How do you hold on to a surface that mixes charge with grease? This site offered a strand crowded with acidic side chains, a few exposed nonpolar groups and some open backbone, with arginines close by. A binder had to cover the greasy parts without burying a charge that had no partner.

Our target was a DUF3592 domain-containing protein from an Acidobacteriota bacterium: MQKSFFRRLVDKILRRNSEDEYRKWLLRYGRVVEGRVIDADDESLNTTTIYYCYHISNVRYESSQLLTPEQGLHRAKYFPGAAVSVRFDPRYPGRAVVE

Our starting binder was this nanobody: QVQLVESGGGLVQAGGSLRLSCAASGFTFSSRNMWWYRQAPGKEREWVAAISKSGGLTWYADSVKGRFTISRDNAKNTVYLQMNSLKPEDTAVYYCNVAAFGPDGYLDLYWGQGTQVTVSA

Here is the predicted structure of the unmutated complex.
């Protein structure tokens, strides 16, 4: 019980840190394409998840992202219909972040 | 098929009020957030207001905050925009919009045809 709970907490922290590092990698080295915000879902704690699409060689990709705190300060940029800059991993084009 | 039909626009003097309606069909209305946008001649479409699927959370652009109120009636599949203290700069075509699954199975944006609001000085 206690070990399982502690392990889940540590795993959550490590996963979040890994996601932050991958975001930094994508922002620096990822390829850029224009995407479009499809939907935004706000939660009651000032957290926003956006849903967006982009096309690479006529293939449609859809993804979602929890806005970073900095992006949340400018969440009007991410309302449905907005054009966004998408950085994707060319090895796995469905893995992307929004600038 | 997803359909959104706006109504309630018209000509009104500055300081006046209008209530817009958006009748929705072709998707599960109560499972989707809804948005209002507007577009003035020669300008880009801009966001005005949003309401969560339950109606419990609402958001407004700074330019309309305190004057406009978004609401919804999930039993009638309708979203509303109450516009008070109207100004000439509120003149625009007003659109509602939703993200919903289309016949191709993709989640995408759907817009109504819009309703004209004209506010005279």
């Amino acid at each position: 019980m206690q070990k399982s709970f502690f392990r889940r907490l540590v795993d959550k922290i490590l996963r979040r840190n890994s996601e932050d590092e991958y975001r930094k990698w994508l922002l620096r080295y990822g390829r850029v394409v224009e995407g479009r915000v499809i939907d935004a879902d706000d939660e009651s704690l000032n957290t926003t998840t956006i849903y967006y699409c982009y096309h690479i060689s006529n293939v449609r990709y859809e993804s979602s992202q929890l806005l970073t705190p900095e992006q949340g300060l400018h969440r009007a940029k991410y309302f449905p219909g907005a054009a966004v800059s998408v950085r994707f991993d060319p090895r796995y084009p469905g893995r992307a972040v929004v600038e | 098929q997803v359909q959104l039909v706006e109504s309630g626009g018209g000509l009104v003097q500055a300081g006046g009020s209008l209530r817009l309606s958006c009748a929705a069909s072709g998707f599960t209305f109560s499972s989707r957030n809804m948005w209002w946008y507007r577009q003035a001649p020669g300008k880009e479409r801009e966001w005005v207001a949003a309401i969560s699927k339950s109606g419990g959370l609402t958001w407004y652009a700074d330019s309309v905050k305190g004057r406009f109120t978004i609401s919804r009636d999930n039993a009638k599949n309708t979203v509303y925009l109450q516009m008070n203290s109207l100004k000439p700069e509120d003149t625009a075509v007003y659109y509602c919009n939703v993200a919903a699954f289309g016949p191709d199975g993709y989640l995408d944006l759907y817009w109504g045809q819009g309703t004209q609001v004209t506010v005279s000085a």

I number each chain sequentially, not by an antibody scheme. Every structure and every effect on binding here came from a prediction model, so take them as reasonable guesses and not as measurements.

At the outset, the nanobody's CDR1 and CDR2 met the target's acidic strand, its framework aromatics met the loop at F79 and P80, and its CDR3 lay across I38 and R60. Each candidate was compared with the working design, meaning the best one so far.

We began with L109Q, and what it did, basically, was reduce predicted binding. L109, in the binder's CDR3, had rested against the target's I38 and P80. Neither side chain offers a hydrogen bond, so a glutamine amide was probably a poor exchange for hydrocarbon. The model could not place this candidate reliably, and the leucine stayed.

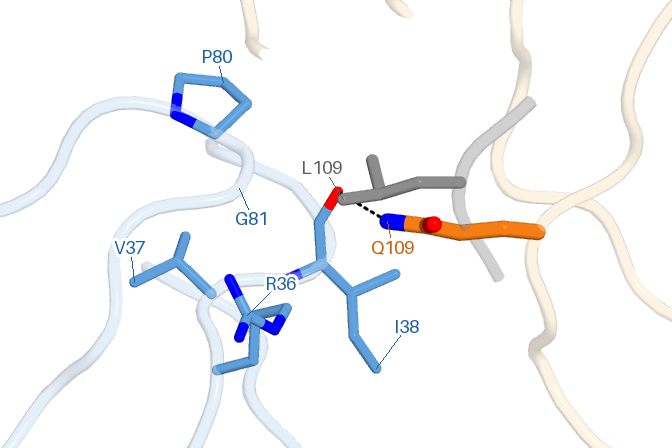
L109Q near the target's I38 and P80, with the old side chain in gray, the new one in orange and target residues in blue. In every panel, a dashed line is a polar contact in that particular model; only those that persist from model to model count as bonds in the text.

When L107W was applied, the expected hold on the target weakened. L107, also in CDR3, had two jobs: its side chain touched the target's I38, and its backbone hydrogen-bonded to R60. With tryptophan, the docking became uncertain. A large, rigid ring may not have fitted where the backbone had to come so close.

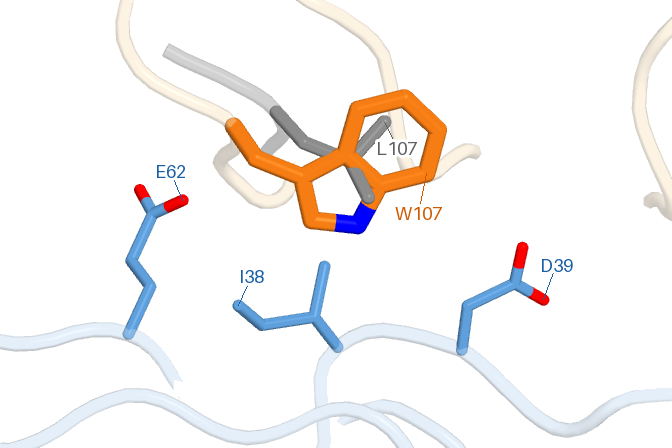
L107W beside the target's I38, D39 and E62.

Variant R32K, set against the target, gave a gain in predicted affinity. The charge was the same, yet where this CDR1 arginine had only grazed the target's D39, lysine formed a salt bridge with it. Perhaps the compact amine was easier to position. Elsewhere, the binder's W47 picked up A76, L57 picked up L45, and the L107 backbone added a hydrogen bond to E62. R32K became the working design.

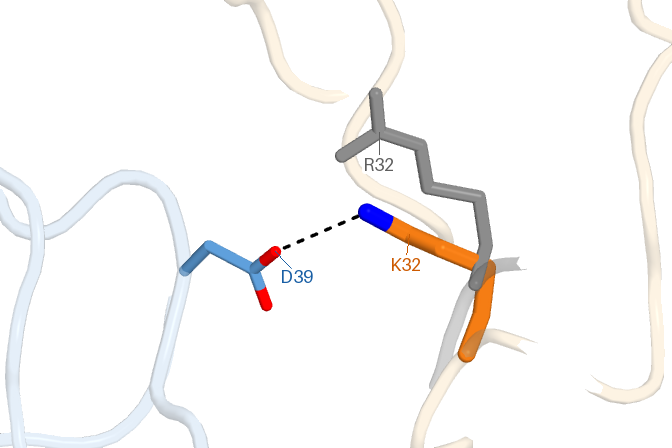
R32K and the target's D39.

Next door came N33D, which was computed to be strongly unfavorable. The binder's N33 had hydrogen-bonded to the backbone of the target's A40. Aspartate has nearly the same shape, but it cannot donate a hydrogen bond from its side chain, and it brought negative charge toward D41, D42 and E43. Either could explain why no dependable binding mode emerged.

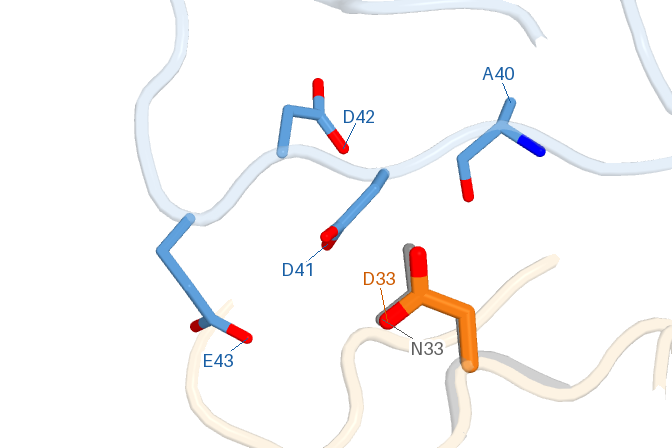
N33D, laid onto the earlier design's pose, beside the target's A40 through E43.

After L57D+D108E, the binder showed a large loss in predicted affinity relative to the working design. L57, in CDR2, had leaned on the target's S44 and L45, while D108, in CDR3, had a salt bridge with R60. The model could not settle on a complex, and this pair by itself could not tell us which mutation mattered.

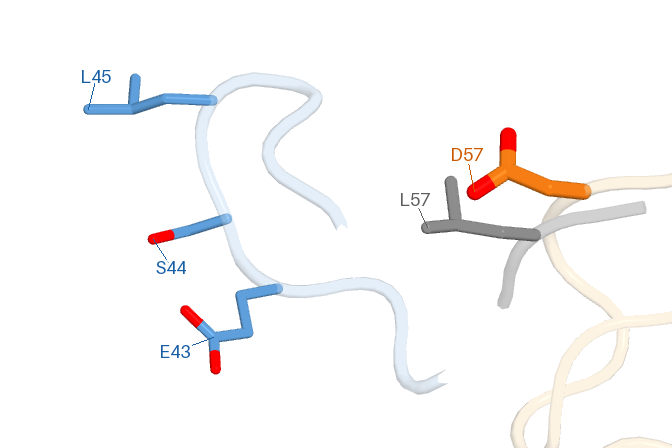
L57D, from the double mutant, near the target's E43, S44 and L45.

Once L57D was introduced alone, the modelled interaction again weakened sharply, with no trustworthy placement. So this mutation was enough to do the damage. It removed the nonpolar partner of the target's L45 and put a carboxylate near E43, presumably adding repulsion to lost packing. The effect of D108E remained an open question.

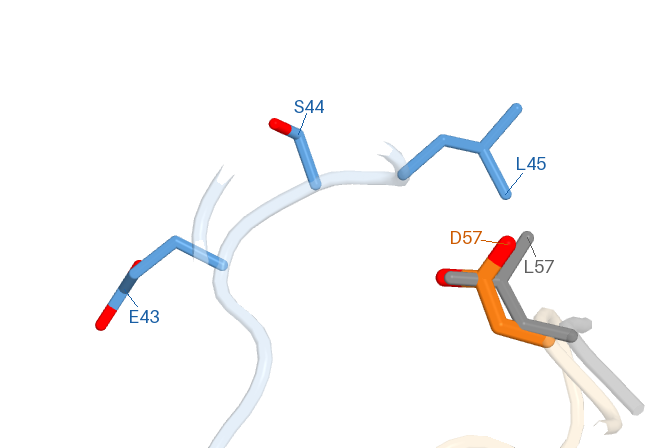
L57D alone, with the target's E43, S44 and L45.

What N33H did was cut predicted binding severely. Histidine can donate a hydrogen bond and is usually neutral, yet this complex was also left in doubt. So acidity could not be the whole story at position 33. I would infer that reaching the backbone of the target's A40 took asparagine's particular size and geometry.

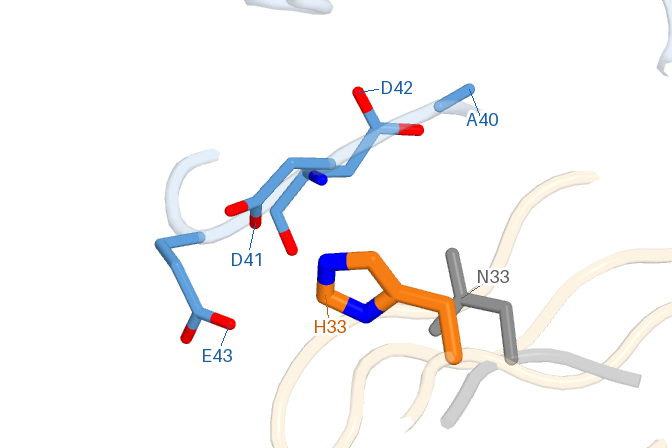
N33H alongside the target's A40, D41, D42 and E43.

When L107M was applied, the expected interaction became much weaker. You might call that a gentle swap, since methionine is nonpolar, similar in size and able to make the same backbone bonds to the target's R60 and E62. Yet the model found no convincing fit. Leucine's branching may have mattered against I38, though the contacts did not explain so large a drop.

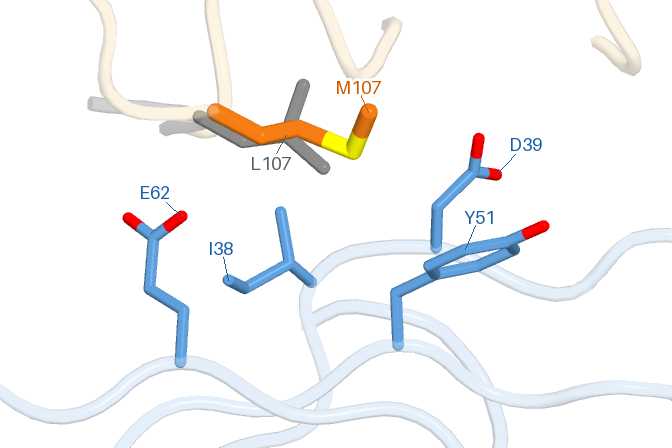
L107M among the target's I38, D39, Y51 and E62.

The variant K53F+Y106K came out with a large loss in computed affinity. K53, in the binder's CDR2, had formed a salt bridge with the target's D41, which phenylalanine cannot do. Y106, in CDR3, had lain against R60 and E62, and lysine replaced its flat ring with a positive charge near that arginine. The arrangement became unreliable, and either mutation, or both, could have been responsible.

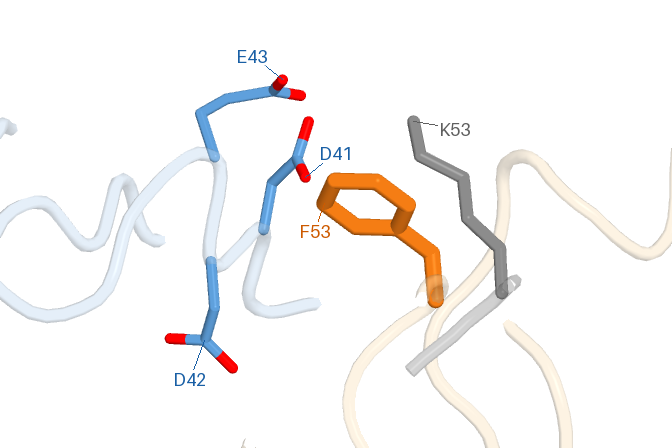
K53F, from the double mutant, facing the target's D41, D42 and E43.

Y106S was unfavorable in the prediction. Serine kept a hydroxyl but gave up the ring that had covered the target's R60 and E62, and the binder's position was no longer well defined. Aromatic rings sit well against arginine, so I would guess that the broad face of tyrosine was its useful part. Y106 stayed.

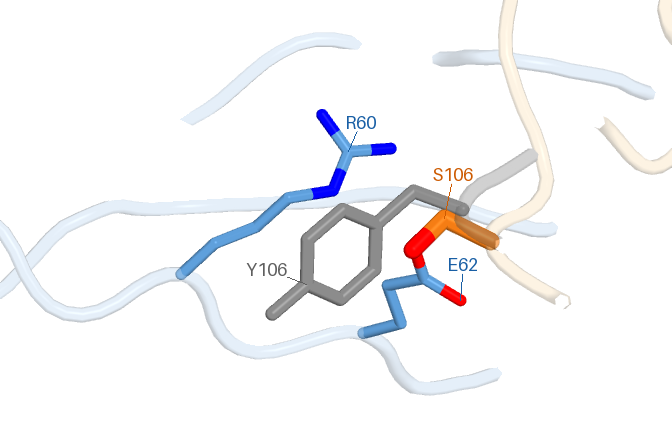
Y106S with the target's R60 and E62.

After L107G, predicted affinity fell far below that of the working design. Glycine left no side chain to meet the target's I38. It could also have loosened the CDR3 backbone that bonded to R60 and E62, but the modelled complex was too uncertain to separate those ideas.

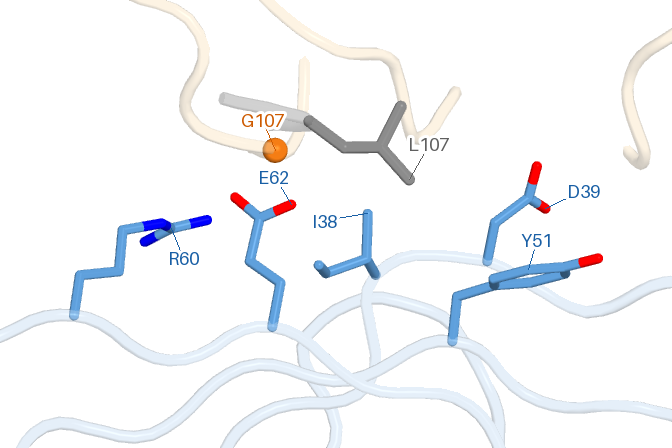
L107G near the target's I38, Y51, R60 and E62.

Once L107F was introduced, the computed interaction weakened greatly, again without a credible docking. Phenylalanine supplied plenty of nonpolar surface for the target's I38, but as a flat ring. Taken with tryptophan, methionine and glycine, it suggested that this spot selected for leucine's shape and not merely for grease.

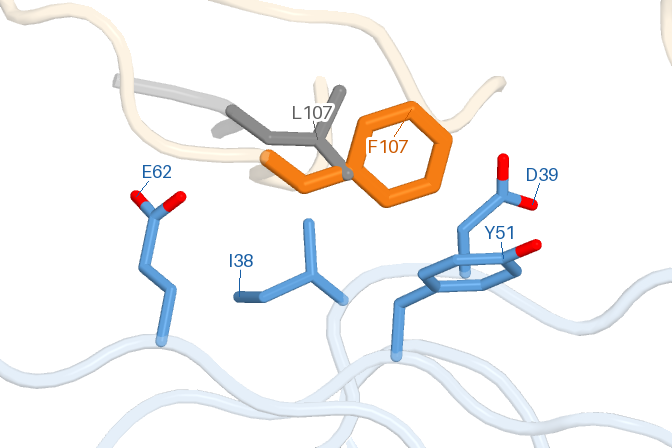
L107F, superimposed on the earlier design's pose, near the target's I38, Y51 and E62.

What F101R did was boost predicted binding, and by a lot. F101, in the binder's CDR3, had made no consistent contact with the target, whereas arginine formed a salt bridge with E62. An idle side chain now had a partner, which probably helped seat the whole binder: N33 gained a hydrogen bond to D42, A50 reached F79, and W59 reached R75. The working design became R32K+F101R.

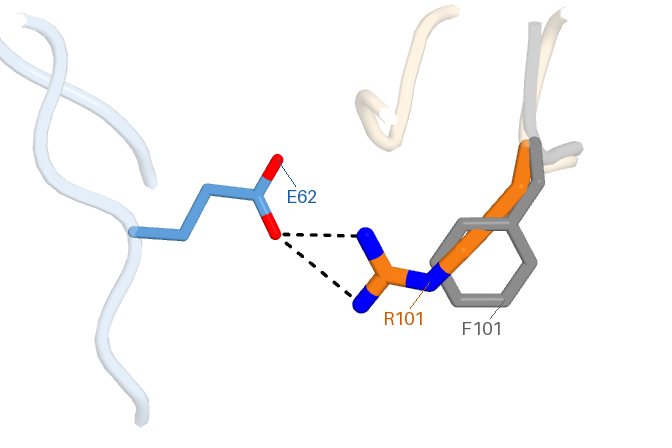
F101R and the target's E62.

When K32R+R101Y was applied, expected binding weakened drastically, and the model lost any clear placement. These mutations touched the binder's salt bridges to both D39 and E62. Arginine at 32 had earlier hardly engaged D39, and tyrosine at 101 had no charge to offer E62. Both plausibly contributed, though I could not apportion the loss.

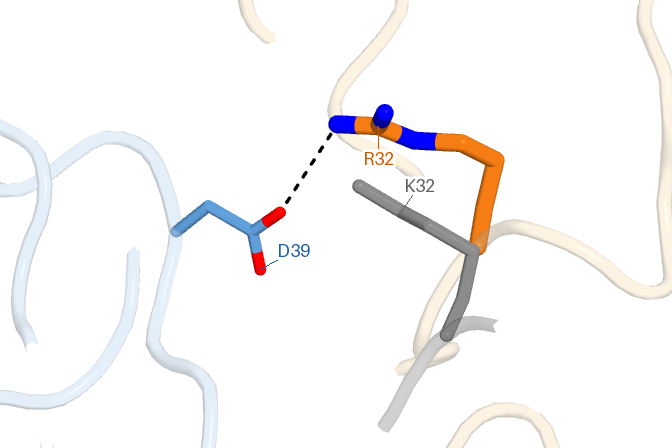
K32R, from the double mutant, beside the target's D39.

Variant D108E+L109V, judged against the target, gave a gain in predicted affinity. In the working design, the binder's L109 had been touching only P80, and valine met I38 instead. Unlike the earlier glutamine, it kept that position nonpolar. Meanwhile, E108 gave up the salt bridge that D108 had made with R60, and merely brushed R60 and I38.

The neighbors shifted too. The binder's Y37 gained packing against F79 and P80, and W35 reached D39, while W35 and A50 both let go of F79. That repacking may have outweighed the lost bridge, but neither mutation was tested alone, so neither could take the credit. Both joined the working design.

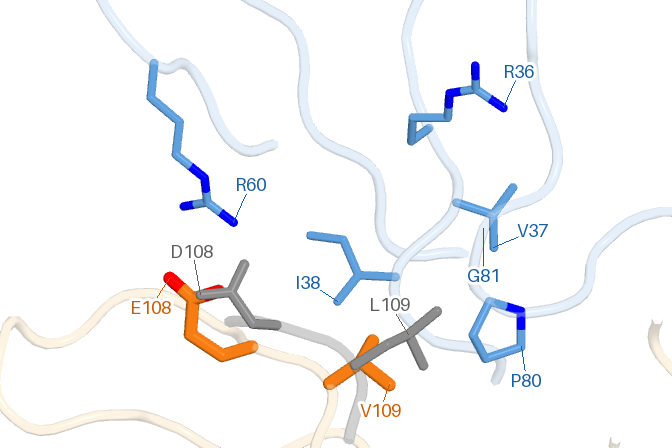
D108E+L109V with the target's I38, R60 and P80.

L107G, tried on this newer background, was predicted to be strongly unfavorable. This time there was a complex to inspect. Glycine kept the backbone hydrogen bonds to the target's R60 and E62, but leucine's contacts with I38 and Y51 were gone. The binder's N97 and V109 gained contacts with P80, while W35 lost D39, Y37 lost its packing on P80, and W59 lost A76. Backbone bonding alone was apparently not enough, and the leucine stayed.

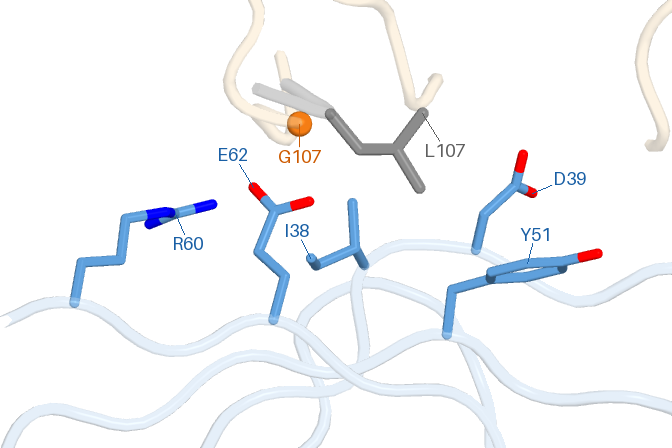
L107G on the newer background, with the target's I38, Y51, R60 and E62.

The best design overall was therefore R32K+F101R+D108E+L109V, with a confidently modelled interface and much stronger predicted binding than the starting nanobody.

Here is its sequence: QVQLVESGGGLVQAGGSLRLSCAASGFTFSSKNMWWYRQAPGKEREWVAAISKSGGLTWYADSVKGRFTISRDNAKNTVYLQMNSLKPEDTAVYYCNVAARGPDGYLEVYWGQGTQVTVSA

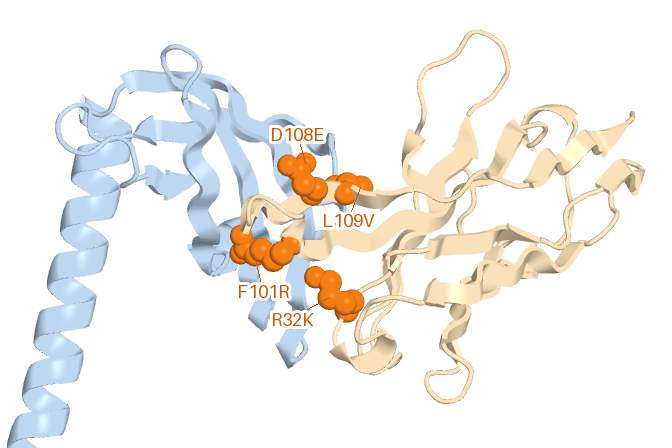
The whole final complex, with the target in pale blue, the binder in pale orange and side chains that differ from the start as orange spheres.

So what did this target want? The predictions favored positive charges placed where they could reach its acids: the binder's K32 at D39, K53 at D41 and E43, and R101 at E62. They favored a small neutral amide, N33, for the A40 backbone and D42.

For packing, they favored leucine at binder position 107, against I38 and Y51, with its backbone bonded to R60 and E62. They also favored leucine at 57 for L45, tyrosine at 106 over R60, and a nonpolar residue at 109. The binder's W35, Y37, W47 and W59 covered the region from R75 to P80, though they were never varied, and the salt bridge from 108 appeared dispensable, at least alongside V109.

The predictions argued against bringing new acids to the acidic strand, putting histidine at 33, shrinking 106 or making 109 polar. They also disfavored every replacement tried for L107, whether larger, smaller or just differently shaped.